A lysine on one strand of the target was met in two ways by the starting binder: a phenylalanine lay against it, and an aspartate paired with its charge. The target was a ZP domain-containing protein from Parastrongyloides trichosuri, possibly a single domain of it, and the binder was a 118-residue nanobody.

Target: MKLKLEKFFKFVILFILFLVKPQESSIGYKHCPEGKASIDVNGRFSFDGQPYDVKKIELEECQHYTLSSQCFKKDNISFPNNATFHFNKTYDVSKDYYFNFRLVVYFLCNIITKHGEKKCICTSKYSIEDRCVTCGYKSSSICGFYGVIKLEDREFLTDTCNFLTHK

Starting binder: QVQLVESGGGLVQAGGSLRLSCAASRSISSRTDMGWYRQAPGKQRELVADIFSLGITDYADSVKGRFTIARDNAKNTAYLQMNSLKPEDTAVYYCNANLDVDDDDGLWGQGTQVTVSS

In silico complex, binder last:
């Protein structure tokens, strides 16, 4: 009985230690100590359920600090003249901080002013999932079609319209 | 006070080209939207081309592939290159800068006449 109980505790302790693994910190973020990260992503855009052309796509690296975060432009993403994109690249990234990539998408949007309808620049921002980011020079796989990126969650660039800066 | 001065209009044969210029009298922000509008007799003013910050442009469908808008921020000037001109392009062309000035719809030039003959 004593020997059986000791083996049972040893087995339970090993099983518990096996279940309690050190985890990578910062869920949804990456840390690449060699300062390189690769992504291979594609996607498409919609507005009101319809394909919607965009004007510009930027890639940002967002670094995460203890109480704040800051995003830095890394690239302009080339794309066809339609509502789709695909790119595969390696970037210099922070060696010291956890980060995520995000897309910043620019498109034309309409606003209603007291003088009528006017075109503005809108932005939408989309985080790339951490599983899509591989440290080093080679992507592990094409990460995912983001499905349809819905442009309704957008912000107006006030300096392109001036409607919010003076009214 | 900022003024916009258009130039480069005139008479041209169908299929020809013109380049319009719009010079601002003072420095304006590179983030200010600039554009060209046109008005033919008896018609409402319509957008021809806009140029926004970040180099983003927009064109009326009727001029896509024929007209090109550009800006030179060092000279405070916007340009409209008009190629493959058609008689229906005949209008007064106005430059606009989208400055927010107390409920105004921005700053307008005096206009320049473009006439395209058959």
């Amino acid at each position: 009985m004593k020997l059986k109980l000791e083996k049972f505790f040893k087995f339970v302790i090993l099983f518990i230690l096996f279940l309690v693994k050190p985890q990578e910190s910062s869920i949804g973020y990456k840390h690449c100590p060699e300062g390189k990260a690769s992504i291979d992503v594609n996607g498409r855009f919609s507005f009101d359920g319809q394909p919607y052309d965009v004007k510009k796509i930027e890639l940002e690296e967002c670094q995460h600090y203890t109480l704040s975060s800051q995003c830095f432009k890394k690239d302009n993403i080339s794309f066809p003249n339609n509502a789709t994109f695909h790119f595969n690249k390696t970037y210099d990234v922070s060696k010291d901080y956890y980060f995520n990539f995000r897309l910043v998408v620019y498109f034309l949007c309409n606003i209603i002013t007291k003088h009528g309808e006017k075109k503005c620049i809108c932005t939408s921002k989309y985080s790339i999932e951490d599983r899509c980011v591989t440290c080093g020079y080679k992507s592990s796989s094409i990460c995912g079609f983001y499905g349809v990126i819905k442009l309704e969650d957008r912000e107006f660039l006030t300096d392109t319209c001036n409607f919010l800066t003076h009214k | 006070q900022v003024q916009l001065v258009e130039s480069g209009g005139g008479l041209v044969q169908a299929g020809g080209s013109l380049r319009l210029s719009c010079a601002a009298s003072r420095s304006i922000s590179s983030r200010t939207d600039m554009g060209w509008y046109r008005q033919a007799p008896g018609k409402q003013r319509e957008l021809v081309a806009d140029i926004f910050s970040l180099g983003i442009t927009d064109y009326a469908d009727s001029v896509k592939g024929r007209f090109t808008i550009a800006r030179d921020n060092a000279k405070n000037t916007a340009y409209l290159q008009m190629n493959s001109l058609k008689p229906e392009d005949t209008a007064v062309y106005y430059c606009n800068a989208n400055l927010d000035v107390d409920d105004d719809d921005g700053l307008w030039g005096q206009g320049t006449q473009v006439t395209v003959s058959s």

Numbering runs sequentially along each chain, with no antibody scheme. That lysine was target K119, and its binder partners were F52 and D58 in CDR2. Binder CDR1 reached target D159, while CDR3 touched target H115 and K118. Every structure and binding change below was computed, and none was observed in an experiment. Each mutant was built on the best design so far, the incumbent, and compared with it.

## Mutant 1: D33Y

Binder D33, in CDR1, only grazed target T160. Introducing D33Y raised the predicted affinity, and the mutant became the incumbent.

The tyrosine lay against target C161 and N162, and the binder shifted its pose. Binder D50 gained a salt bridge with target K119, while binder N98 traded its hydrogen bond to target K118 for contact with F163. The ring probably reached a loop surface that the short aspartate could not cover.

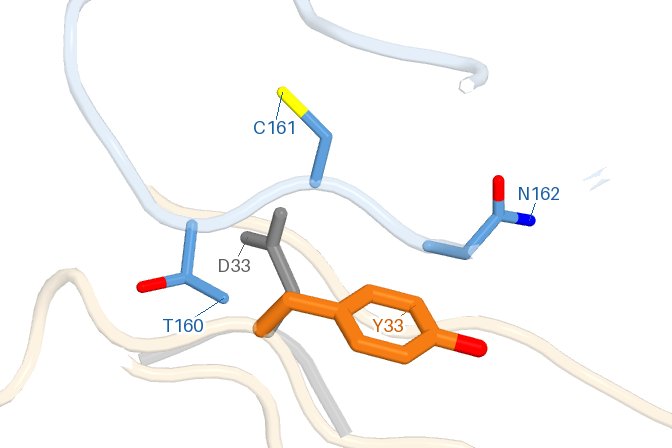
D33Y beside target T160, C161 and N162, with the old side chain gray, the new one orange and target residues blue. The close-ups each come from a single predicted structure, whose polar contacts are dashed; the text counts only contacts that most of the models share.

## Mutant 2: V101P+G106S

In binder CDR3, V101 made a backbone hydrogen bond to target K118, and G106 had no lasting contact. For V101P+G106S, the predicted result was a gain in binding, so both swaps joined Y33 in the incumbent.

P101 rested on target D159, and S106 hydrogen-bonded to target H166. Binder R31 gained a backbone hydrogen bond to target T160, and binder Y33 and Y37 bonded to target N162. Both swaps restrict backbone freedom and may have steadied CDR3, but neither was tested alone.

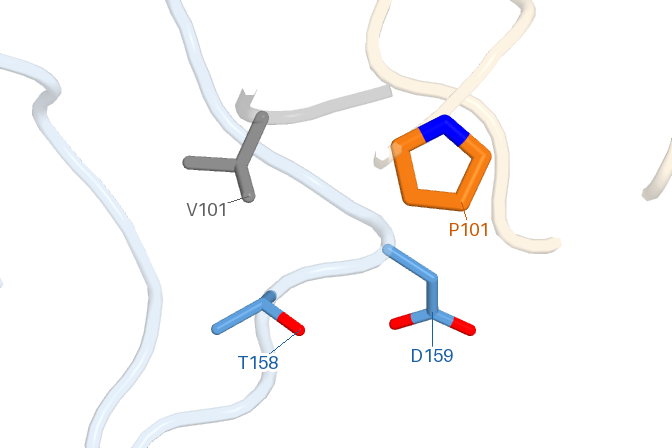
V101P near target T158 and D159, with the old binder laid onto the new pose.

## Mutant 3: R31K

Binder R31, in CDR1, formed a salt bridge with target D159 and a backbone hydrogen bond to T160. Under R31K, the modelled interface became neither stronger nor weaker, and the incumbent stayed.

Lysine kept both interactions, suggesting that either long, positive side chain could serve here.

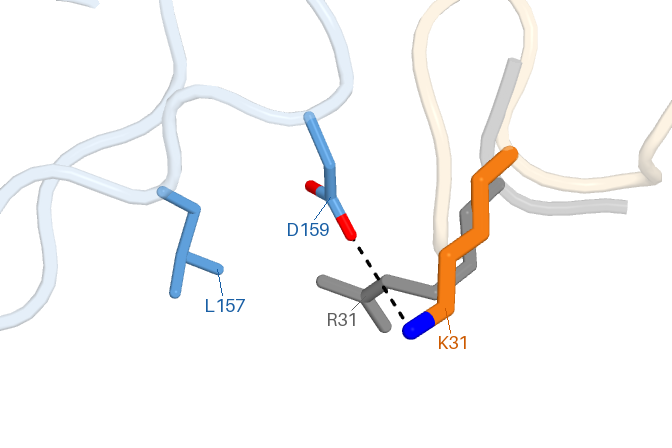
R31K near target L157 and D159.

## Mutant 4: R31K+P101I

Binder R31 held target D159 and T160, and binder P101 also rested on D159. For R31K+P101I, the model expected binding to fall, and the pair was dropped.

I101 touched target T158, D159 and C161 and made a backbone hydrogen bond to K118, but binder K31 lost its hold on the target. Since R31K alone had been neutral, suspicion fell on the isoleucine, which may have displaced the lysine from D159.

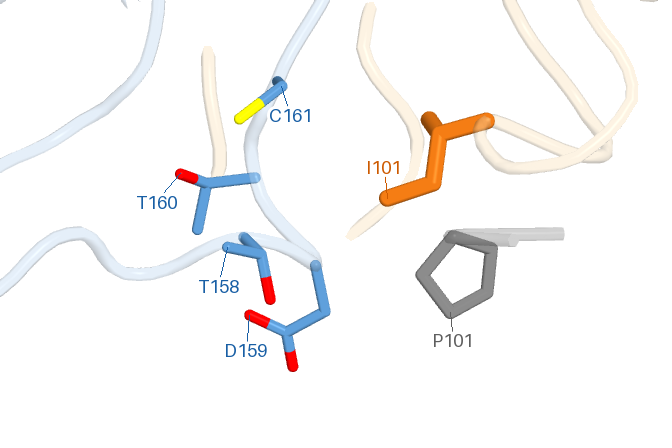
P101I among target T158, D159, T160 and C161.

## Mutant 5: N98Y

Binder N98, in CDR3, hydrogen-bonded to the backbone of target C161 and lay against F163. With N98Y, binding was predicted to be far poorer, so asparagine stayed.

Tyrosine still touched F163 but lost the bond to C161. Binder F52 also left C161, and binder R31 lost its bond to target T160. A small amide apparently fitted against this backbone where a bulky ring did not.

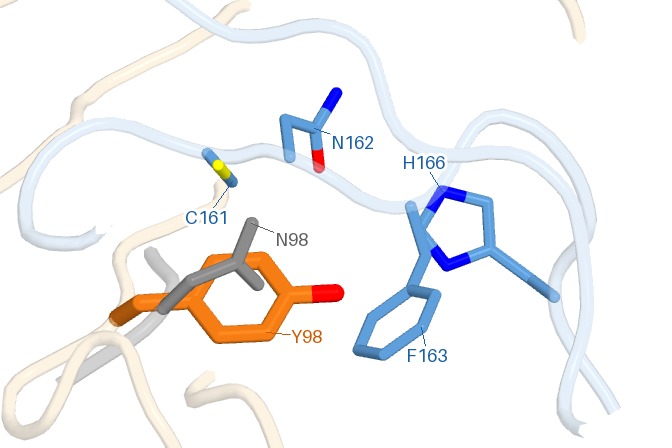
N98Y near target C161, N162, F163 and H166.

## Mutant 6: D104L

Binder D104, in CDR3, lay against target H115, hydrogen-bonded to it and formed a salt bridge with K118. Introducing D104L lowered the predicted affinity, and the swap was set aside.

Leucine touched target F163 instead. Binder N98 gained a bond to target N162, but binder R31, Y33 and Y37 lost contacts along that loop. The hydrophobic contact probably could not repay the loss of charge pairing.

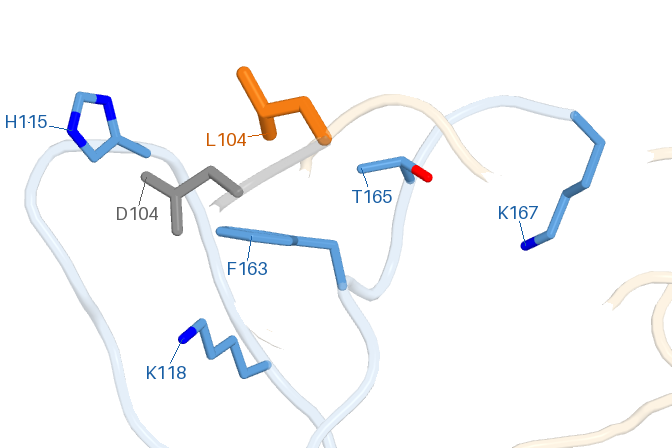
D104L with target H115, K118 and F163.

## Mutant 7: Y33A+D50Q

Binder Y33 covered target T160 to N162, while binder D50, in CDR2, paired with target K119. Both hydrogen-bonded to N162. The computed result for Y33A+D50Q was a large loss of binding, and neither swap was kept.

A33 touched only N162, and Q50 merely brushed K119, N162 and F163. Binder Y37 moved its hydrogen bonding from target N162 and H166 to the F163 backbone. Removing either the ring or the charge could have been responsible.

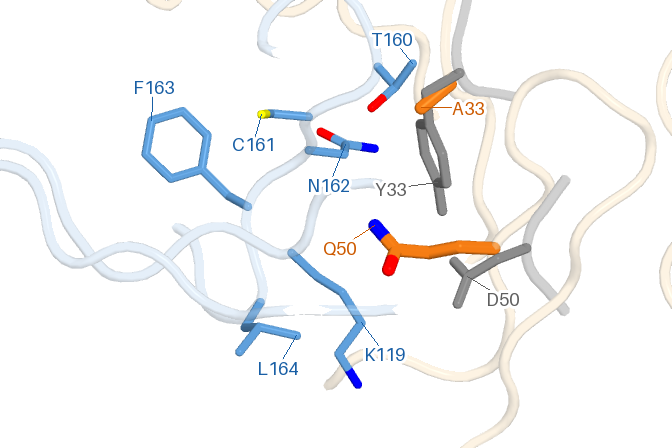
Y33A+D50Q near target K119, T160, C161 and N162.

## Mutant 8: Y33D

Y33D restored the starting residue in place of the binder tyrosine that spanned target T160 to N162. Under this swap, the predicted interface became much weaker, and the incumbent stood.

Aspartate touched only N162, without a hydrogen bond. Binder R31, Y37 and F52 also lost contacts, with target T160, H166 and C161 respectively. This single swap suggested that the ring supported its neighbours as well as making contacts of its own.

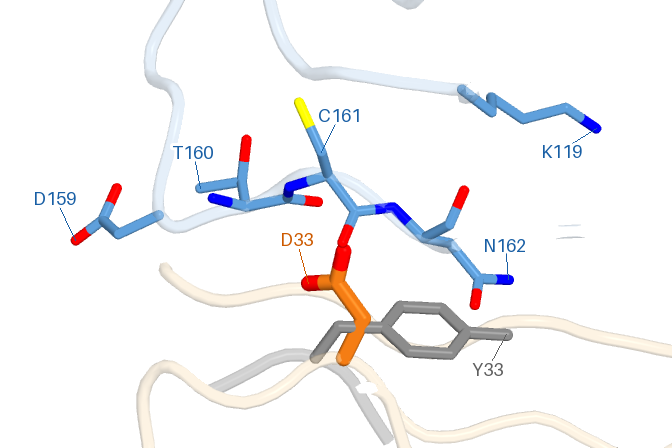
Y33D beside target T160, C161 and N162.

## Mutant 9: Y33D+N98D

Binder Y33 and N98 shared the target loop, the first on T160 to N162 and the second on C161 and F163. For Y33D+N98D, the model expected binding to fall steeply, and the mutant was discarded.

D33 made no lasting contact, and D98 left the loop for a salt bridge with target K118. That new charge pair did not rescue the design. Because Y33D was already costly alone, the effect of N98D remained unclear.

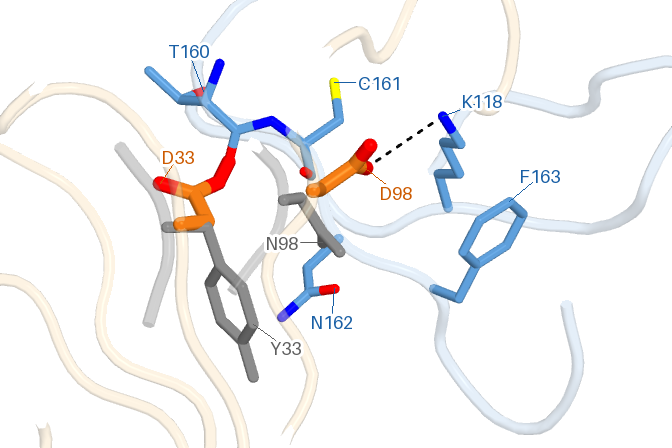
Y33D+N98D near target K118 and the loop from T160 to F163.

## Mutant 10: Y33R+P101V

Binder Y33 lay along target T160 to N162, and binder P101 sat on target D159. With Y33R+P101V, binding was expected to be much poorer, so the incumbent remained.

V101 still touched D159, but R33 reached only N162. The pose shifted: binder R31 lost target D159 and T160, while binder framework residues R45 and L47 bonded backbone to backbone with target H166 and L164. Arginine was probably a poor substitute for the flat ring, though the valine may have contributed.

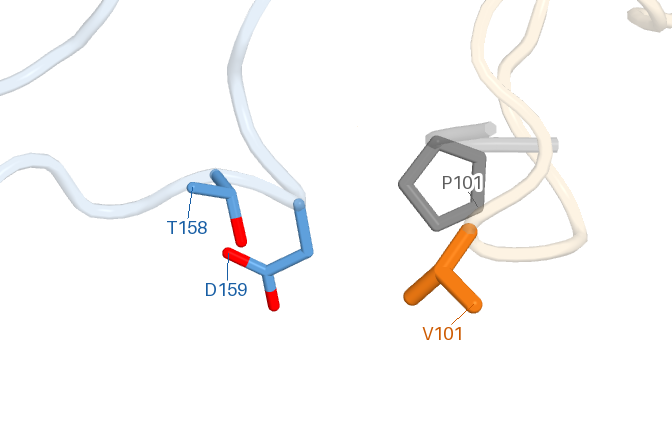
P101V near target T158 and D159.

## Mutant 11: R31K+F52Y

Binder R31 held target D159 and T160, while binder F52, in CDR2, nestled among target L108, K119, I121, T160 and C161. Introducing R31K+F52Y reduced the predicted affinity, and the pair was not adopted.

K31 kept only its salt bridge. Y52 retained L108, K119 and I121 but lost T160 and C161, and neighbouring binder S53 also let go of T160. With R31K neutral alone, the added hydroxyl was the likelier cause, perhaps by crowding the loop.

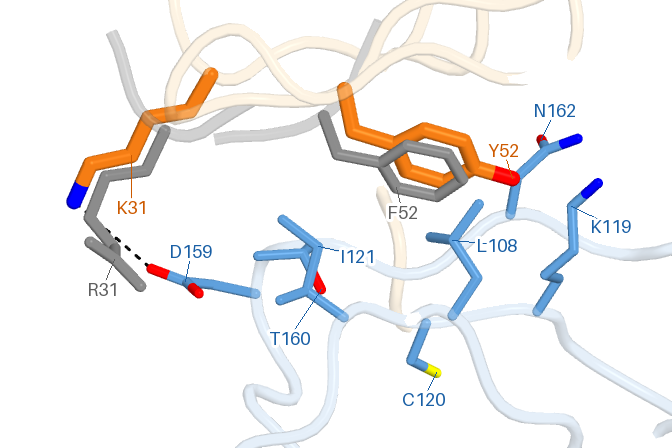
R31K+F52Y near target L108, K119, I121, D159 and T160.

## Mutant 12: F52L

Binder F52 linked target strand residues L108, K119 and I121 with loop residues T160 and C161. The modelled result for F52L was a large loss of binding, and phenylalanine stayed.

Leucine reached only L108 and I121, and binder Y33 lost its contact with target C161 and its bond to N162. Hydrophobicity alone seemed insufficient, as spanning strand and loop probably took the ring's size and shape.

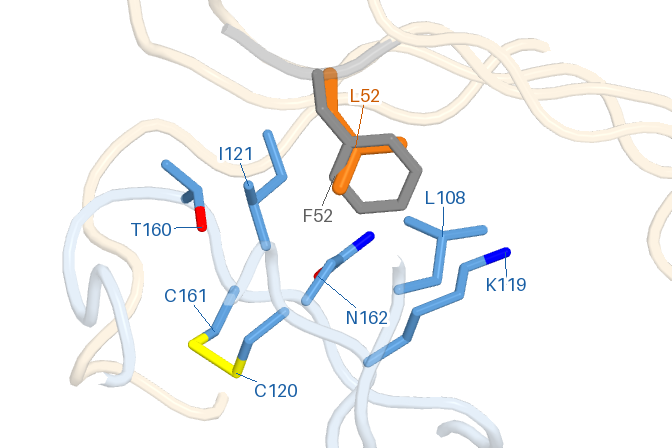
F52L among target L108, K119, I121, T160 and C161.

## Mutant 13: D50L

Binder D50 formed a salt bridge with target K119 and a hydrogen bond with N162. Under D50L, the computed interface became far weaker, leaving the incumbent in place.

Leucine scarcely met K119, and binder R31 and Y33 lost their hydrogen bonds to the target loop. Although similar in size to aspartate, leucine can neither pair with a charge nor accept a side-chain hydrogen bond, which likely explained the loss.

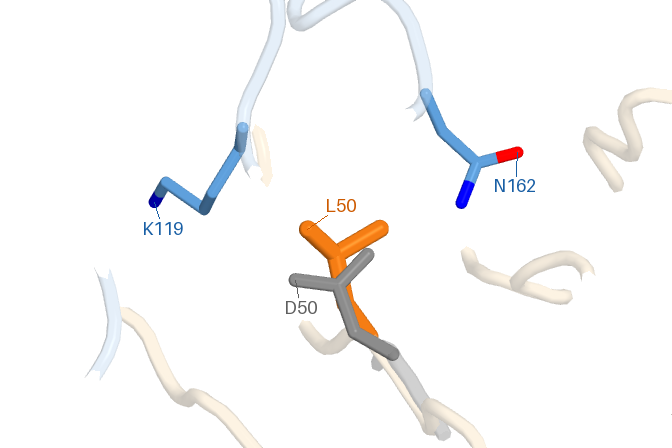
D50L beside target K119 and N162.

## Mutant 14: F52Q+N98F

Binder F52 bridged the target's strands and loop, and binder N98 held target C161 and F163. For F52Q+N98F, the model expected binding to drop sharply, and both swaps were rejected.

The mutant could not be placed reliably on the target, so contacts offered no explanation. Both positions had already proved sensitive, and either swap might have been enough.

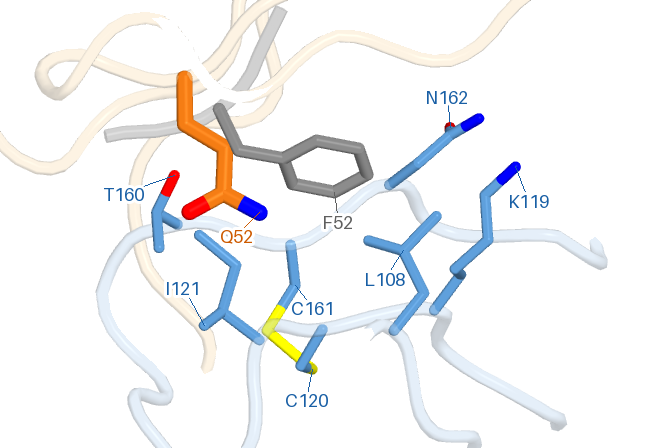
F52Q near target L108, K119, I121, T160 and C161, with the mutant laid onto the earlier design's pose.

## Mutant 15: D58Q

Binder D58, in CDR2, formed salt bridges with target K55 and K119 and lay against L108. With D58Q, predicted binding was far poorer, and aspartate was retained.

Glutamine still touched L108 and hydrogen-bonded to K119, but the salt bridges were gone, along with some binder contacts to target T160, C161 and N162. A neutral hydrogen bond apparently could not replace a negative charge between these lysines.

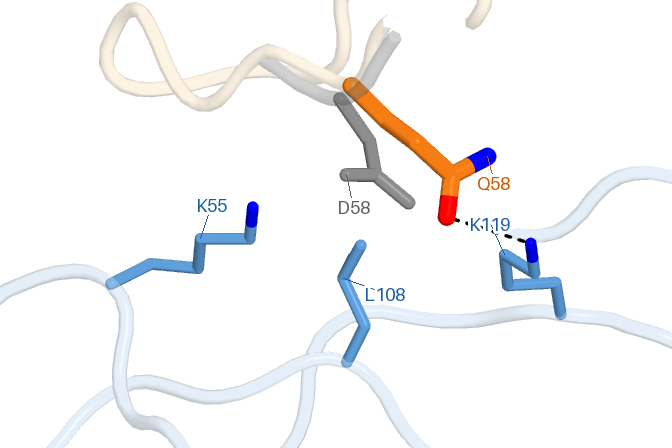
D58Q with target K55, L108 and K119.

## Mutant 16: L54F

Binder L54, in CDR2, lay against target Y106 and made a backbone hydrogen bond to target K56. Introducing L54F lowered the predicted affinity, and the incumbent held.

Phenylalanine touched target Y106, I121 and L157, but the bond to K56 disappeared. Binder N98 gained a bond to target N162, while binder Y33 and F52 lost target C161. The larger ring may have won its extra packing by nudging the binder off the loop.

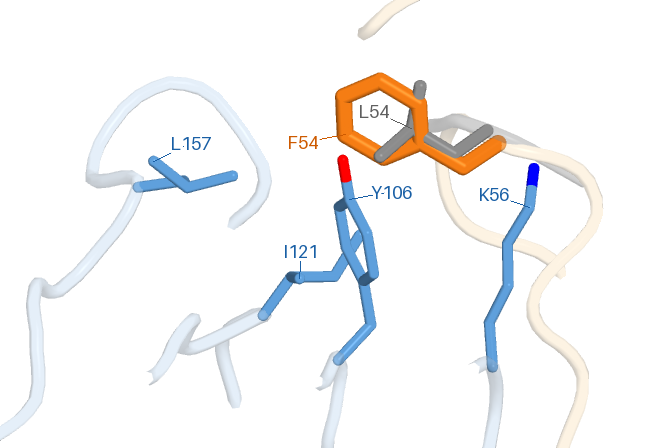
L54F among target K56, Y106, I121 and L157.

## What the target wanted

The best design was mutant 2, carrying D33Y+V101P+G106S. Its predicted binding was far better than that of the starting binder, though the modelled interface was only moderately certain.

Final binder: QVQLVESGGGLVQAGGSLRLSCAASRSISSRTYMGWYRQAPGKQRELVADIFSLGITDYADSVKGRFTIARDNAKNTAYLQMNSLKPEDTAVYYCNANLDPDDDDSLWGQGTQVTVSS

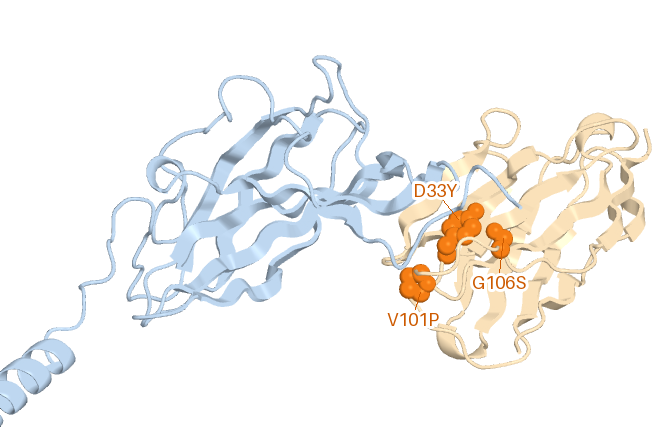
The final complex, with the target pale blue, the binder pale orange and side chains that differ from the start as orange spheres.

The predictions favored a binder that held the target's lysine-rich strands and its D159 to H166 loop together. On the binder, that meant tyrosine at 33 against the loop and phenylalanine at 52 between loop and strands. It meant aspartate at 50 for target K119, at 58 for K55 and K119, and at 104 for K118 and H115. Binder position 31 accepted arginine or lysine opposite target D159, 98 suited a small amide, and 54 did better with leucine than phenylalanine. Proline at 101 and serine at 106 were favored as a pair.

The predictions argued against neutralizing those aspartates, giving up the rings at 33 and 52, or adding bulk at 52, 54 or 98. New contacts were not enough when they came at the expense of the hold on the loop: every mutant with weaker predicted binding and a reliable pose had lost the backbone hydrogen bond between binder position 31 and target T160.